# Substitutions in a minibinder against a bacterial UVR domain-containing protein

We begin with an 85-residue helical minibinder, modelled against a helical surface of its target, a bacterial UVR domain-containing protein.

Target sequence: MIQGVERTLLSIDQQKLKVDQSETYQTIKSFLAQAKEAVTNKDFQQAKNLAQKAHVLSDELSSVVR

Starting binder: SEREARRILARIVRRANNDDDLLIRLVTEEAVRAPSGELRIAILRAAAAFLSDEIKKEIFRRVERRAPGDTARVARELLEEVERS

This is the structural model for those sequences.
Amino acid sequence: MIQGVERTLLSIDQQKLKVDQSETYQTIKSFLAQAKEAVTNKDFQQAKNLAQKAHVLSDELSSVVR
Amino acid sequence: SEREARRILARIVRRANNDDDLLIRLVTEEAVRAPSGELRIAILRAAAAFLSDEIKKEIFRRVERRAPGDTARVARELLEEVERS
Repeated sequence: MIQGVERTLLSIDQQKLKVDQSETYQTIKSFLAQAKEAVTNKDFQQAKNLAQKAHVLSDELSSVVR
Repeated sequence: SEREARRILARIVRRANNDDDLLIRLVTEEAVRAPSGELRIAILRAAAAFLSDEIKKEIFRRVERRAPGDTARVARELLEEVERS
């Protein structure tokens, strides 16, 4: 899930994002960073929860940017 | 509609950030108070598809208690599906 969200973010042209969309993009990155840190701390339930939040936002962002 | 429900869910996830209690409350309120039964049900289905099991179980419990008619029935059905998995 984390890698899939990262691939989605790489496909998005940040230069084309409106202000609200750019804020969403940065929020997705924040959730991914927190999920990766949770994995490092072996808190896999929190990592899954944070990755799912990142996924929700990335799915919505990619649908409006396309 | 499904698209509108997904936009609502994404907005709430962004607003609640790391506050899962707020996330549960805000999604519950939208699923209870949205202006059409179709939108209320679409919000429940979006929560089922995108949120973690513990978060969506609590949303479905609250909506079942508070919502009328078909919305409550769908919340119960979704809760039963999550509890079986």

All structures and effects on binding described here are computed predictions, not laboratory measurements.

The binder's first helix lies across the target. Its Arg7 and Ala10 rest on target Glu60, Val13 sits against Lys53, Val56 and Leu57, and Arg14 forms a salt bridge with Glu23. In the following loop, Asn17 hydrogen-bonds through its backbone to target Lys53, and Asn18 bonds to Gln34. Further along, binder Asp20 engages target Asn49 and Lys53, Phe50 lies on His55, Val56 and Asp59, and the Ser52 backbone bonds to Gln52.

We compare each candidate with the reference, meaning the best design so far.

## Val13 to Arg

We first change Val13 to Arg, and predicted binding is greatly reduced. Valine fits against target Lys53, Val56 and Leu57, whereas the arginine candidate cannot be placed reliably. A long, positive side chain probably suits neither the hydrophobic patch nor the neighbouring lysine.

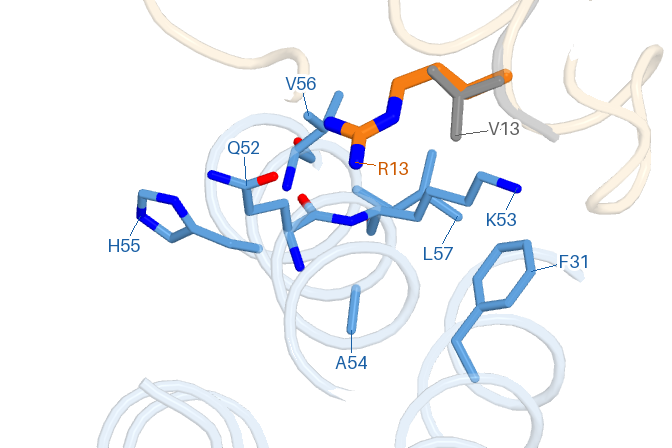
Val13 to Arg overlaid on the reference pose, with the old side chain gray, the new one orange and target residues, including Lys53, Val56 and Leu57, blue. In every panel, a dashed line is a polar contact in that particular model; the discussion ignores those that don't recur across predictions.

## Arg7 to His

With Arg7 to His, predicted binding is essentially unchanged. Both residues lean on target Glu60 from the first helix, and histidine adds a hydrogen bond to it. That bond brings no evident advantage, so Arg7 stays.

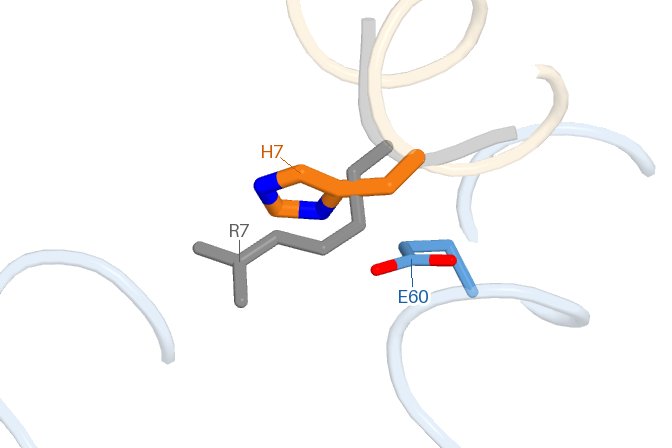
Arg7 to His beside target Glu60.

## Val13 to Thr

The Val13 to Thr candidate ranks lower. Threonine has nearly the shape of valine, with a hydroxyl replacing a methyl, yet no dependable binding arrangement emerges. We can infer that polarity is unwelcome against target Val56 and Leu57, even when the size fits.

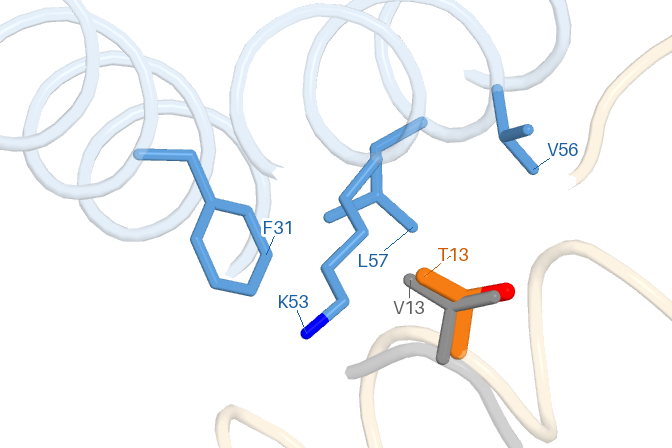
Val13 to Thr with target Phe31, Lys53, Val56 and Leu57.

## Val13 to Asp

Changing Val13 to Asp is predicted to weaken binding sharply. Target Lys53 might seem a natural partner for an acid, but the binder's placement is again uncertain. Stripping water from a carboxylate where valine made nonpolar contacts probably costs too much.

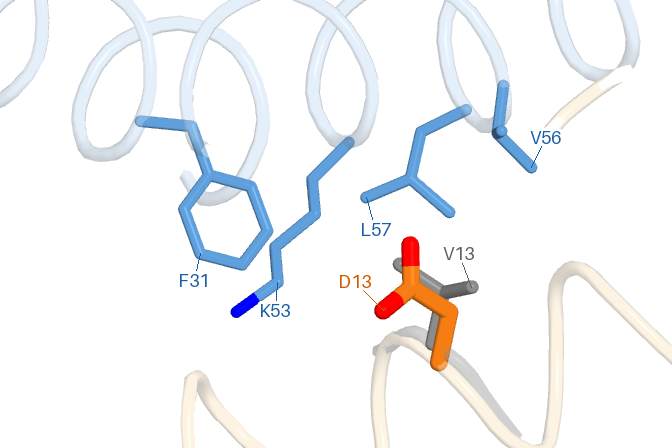
Val13 to Asp superimposed on the reference pose, near target Phe31, Lys53, Val56 and Leu57.

## Phe50 to Gly

Next comes Phe50 to Gly, and predicted binding is greatly improved. From the third helix, the ring presses on target His55, Val56 and Asp59, while glycine only grazes Gln52 and Val56. Elsewhere, binder Arg14 gains contact with target Thr27. The ring may have kept the rest of the binder from settling, so a contact is not necessarily an asset. This candidate becomes the reference.

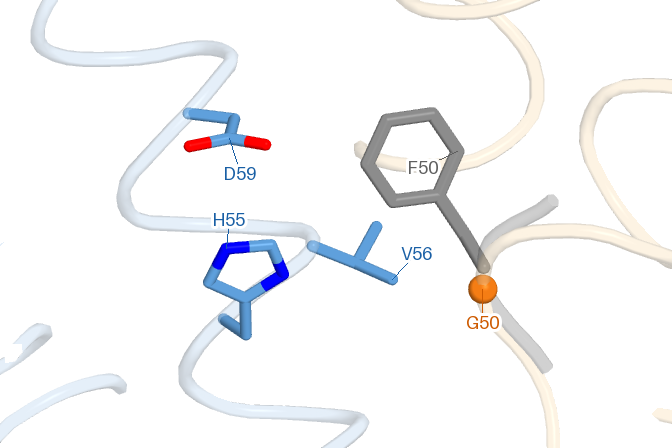
Phe50 to Gly opposite target His55, Val56 and Asp59.

## Gly50 to Pro

At the same position, Gly50 to Pro ranks far lower. Proline makes fuller contact with target Val56 than glycine does, but it lacks the amide hydrogen needed for helical hydrogen bonding. It probably distorts the third helix, and we keep glycine.

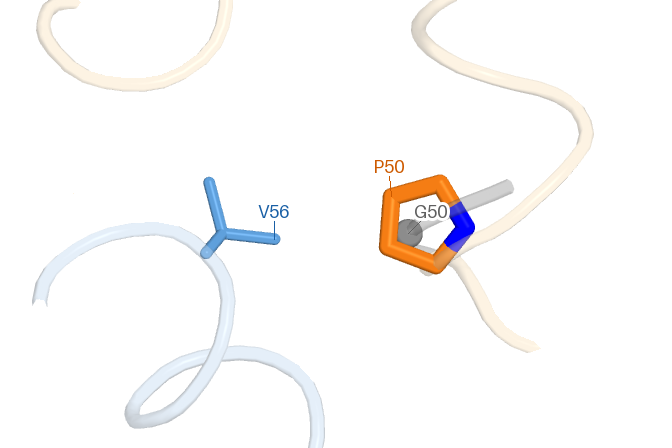
Gly50 to Pro next to target Val56.

## Asn18 to Asp

Substituting Asn18 to Asp reduces predicted binding. The loop loses its hydrogen bond to target Gln34, and aspartate merely brushes Lys53. Binder Val13 picks up target Phe31, without making up the difference. Since the old and new side chains are similar in size, the neutral amide seems to be what matters.

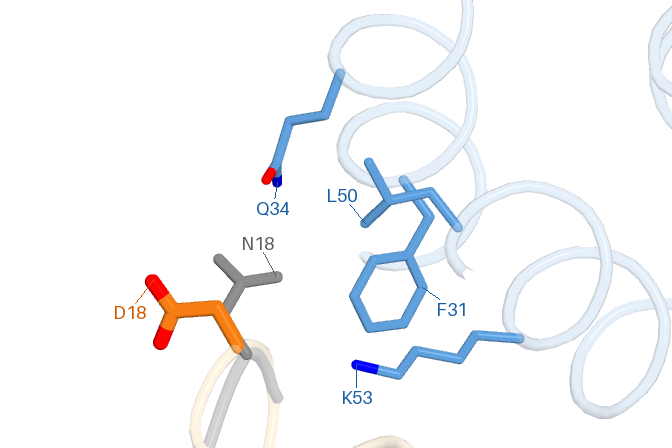
Asn18 to Asp among target Phe31, Gln34, Leu50 and Lys53.

## Ile55 to Arg

In the fourth helix, Ile55 to Arg ranks lower than the reference. Either side chain scarcely reaches target Asn49, and binder Ser52 even gains a hydrogen bond to that residue. These contacts do not explain the decline.

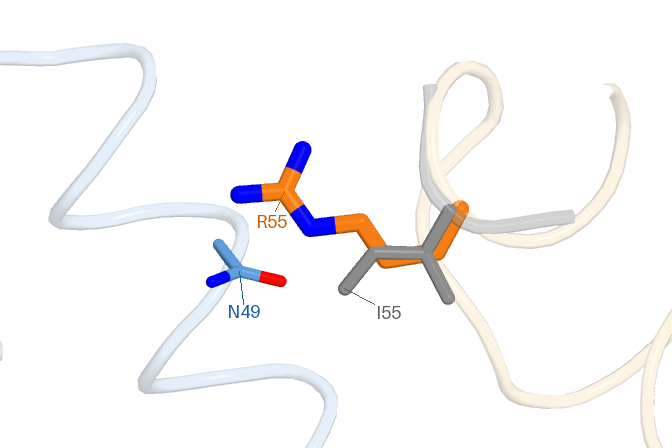
Ile55 to Arg near target Asn49.

## Asn18 to Gly

Back in the loop, Asn18 to Gly is predicted to weaken binding. Glycine gives up the bond to target Gln34 and only skims Phe31 and Lys53. The backbone bond from binder Asn17 to target Lys53 also disappears, suggesting that Asn18 helps hold the loop in position.

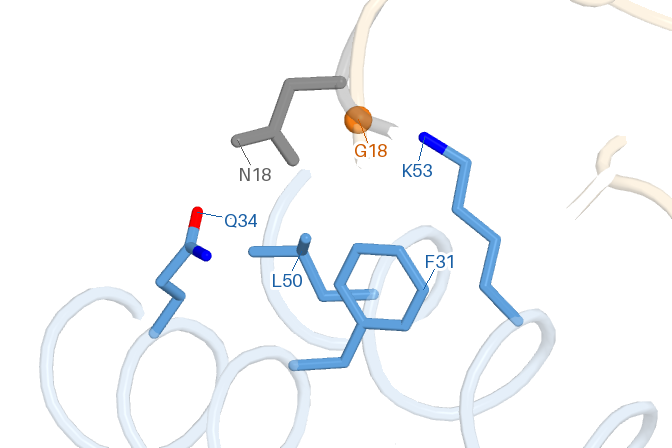
Asn18 to Gly with target Phe31, Gln34, Leu50 and Lys53.

## Asn17 to Pro

When we change Asn17 to Pro, predicted binding is greatly reduced. Proline and binder Val13 both meet target Phe31, but the backbone bond to Lys53 is gone. Binder Arg14 also loses its hydrogen bonds to target Thr24 and the Asp20 backbone, along with its contact with Thr27. The rigid ring probably reshapes the loop and shifts the preceding helix.

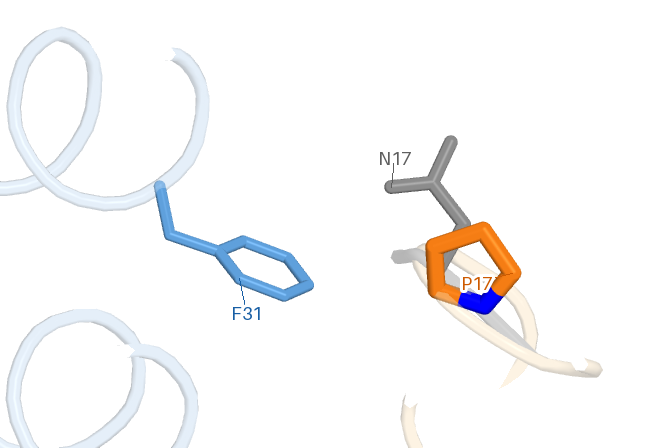
Asn17 to Pro beside target Phe31.

## Val13 to Tyr

Val13 to Tyr ranks far below the reference. Valine here nestles against target Lys53 and Leu57, while tyrosine leaves us without a trustworthy model of the complex. A large ring with a polar tip is probably more than this site can accommodate.

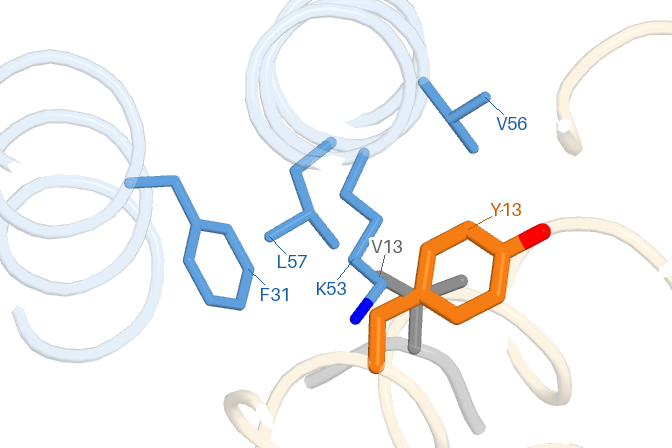
Val13 to Tyr with target Phe31, Lys53, Val56 and Leu57.

## Asn17 to Met

With Asn17 to Met, predicted binding is improved. The loop keeps its backbone bond to target Lys53, and the flexible, nonpolar side chain now lies against Thr27. Threonine's methyl group is a reasonable partner for methionine, although this comparison alone cannot show that the contact causes the gain. Met17 joins Gly50 in the reference.

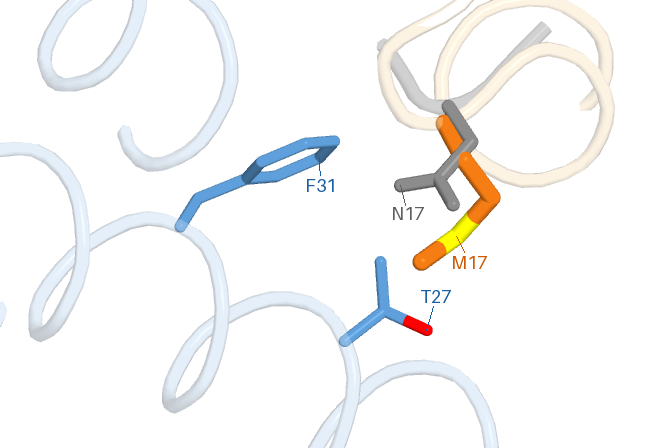
Asn17 to Met near target Thr27 and Phe31.

## Arg14 to Lys

The Arg14 to Lys candidate ranks higher. From the first helix, both residues hydrogen-bond to target Thr24 and the backbone of target Asp20, and both rest on Thr24 and Leu57. Lysine, however, trades contact with Thr27 for Glu23. Its compact positive tip may fit this acidic corner better. We carry Lys14 forward.

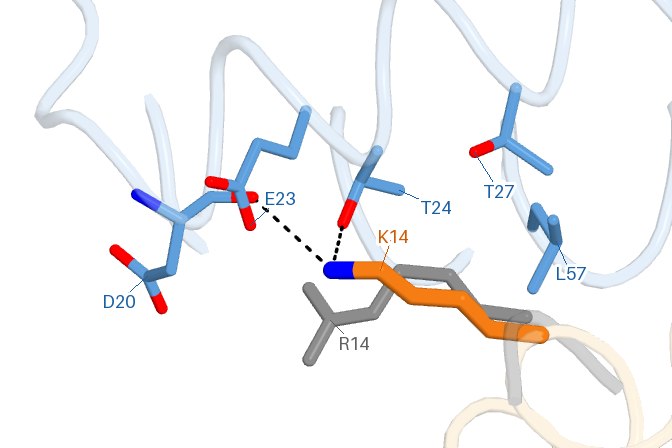
Arg14 to Lys among target Asp20, Glu23, Thr24, Thr27 and Leu57.

## Met17 to Gly

Now take Met17 to Gly: predicted binding is about the same. The contact with target Thr27 vanishes, while the backbone bond to Lys53 survives. Side-chain packing therefore seems dispensable here, and the contacts leave methionine's advantage over asparagine unexplained. The reference retains Met17.

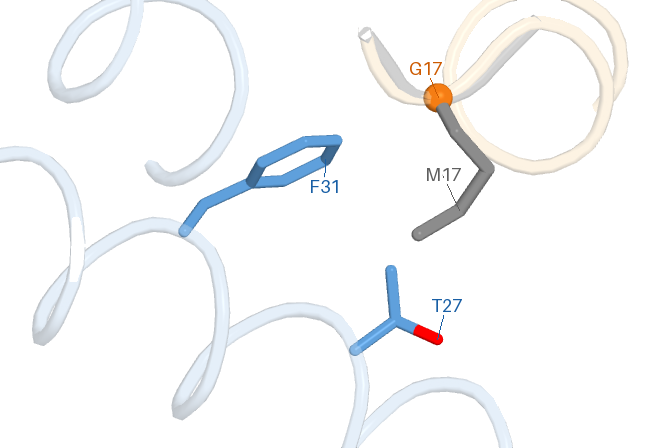
Met17 to Gly near target Thr27 and Phe31.

## Asn18 to Asp, alongside Lys14 and Met17

Repeated in the current reference, Asn18 to Asp again ranks lower. As before, the bond to target Gln34 gives way to a glancing contact with Lys53, and binder Val13 gains target Phe31. The preference for asparagine holds even though its neighbours have changed.

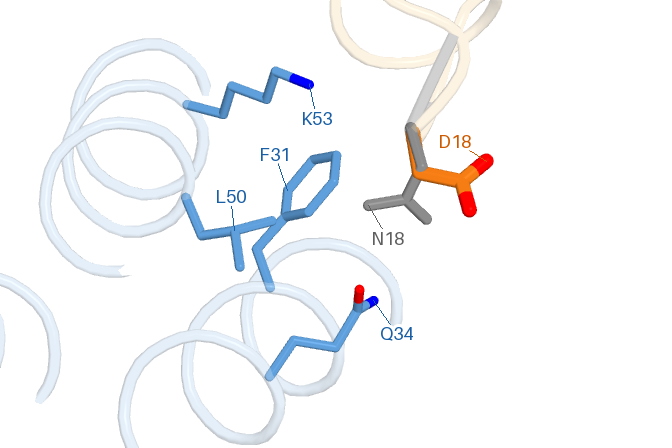
Asn18 to Asp with target Phe31, Gln34, Leu50 and Lys53.

## Arg6 to Lys

Arg6 to Lys leaves predicted binding effectively unchanged. In the first helix, arginine hardly reaches target Glu60, and lysine is similarly marginal to Asp59 and Glu60. Exchanging positive residues at the rim appears to matter little, so Arg6 remains.

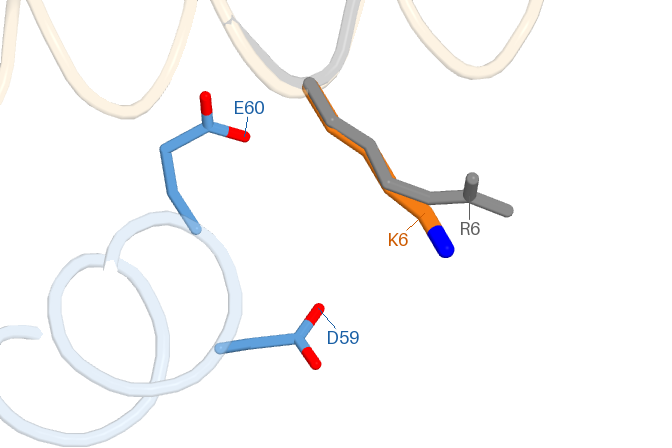
Arg6 to Lys near target Asp59 and Glu60.

## Phe50 to Gly, Asn17 to Met and Arg14 to Lys together

The best design overall carries these three substitutions. It ranks far higher than the start, and its interface is predicted with confidence.

Final binder: SEREARRILARIVKRAMNDDDLLIRLVTEEAVRAPSGELRIAILRAAAAGLSDEIKKEIFRRVERRAPGDTARVARELLEEVERS

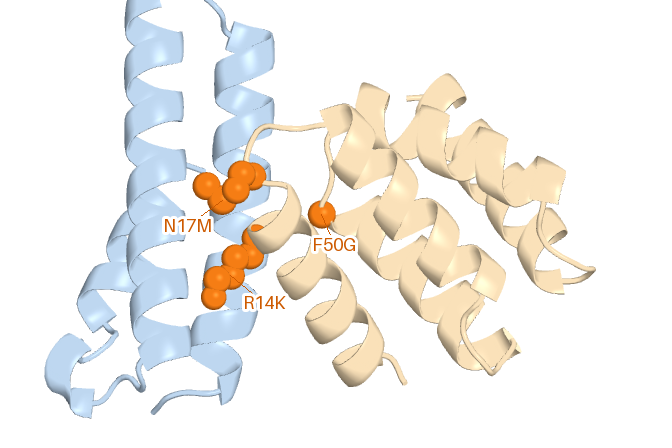
The final complex, with the target pale blue, the binder pale orange and side chains that differ from the start as orange spheres.

So what does this target want from a binder? At the centre, the predictions favor a small, nonpolar valine at position 13, against target Lys53 and Leu57. Beside it they favor lysine at 14, reaching target Asp20, Glu23 and Thr24, and asparagine at 18, bonding to Gln34. Position 17 can be methionine or glycine, both of which preserve the backbone bond to target Lys53. At 50, glycine is strongly preferred among the residues tried.

Binder Asp20 and Ser52 supply further polar contacts, and Leu9 and Ala10 add packing, but none of these is varied here. Positions 6 and 7 tolerate the substitutions we have seen.

The predictions argue against charge, polarity or bulk at 13, proline at 17 or 50, phenylalanine at 50, arginine at 55, and giving up the amide at 18.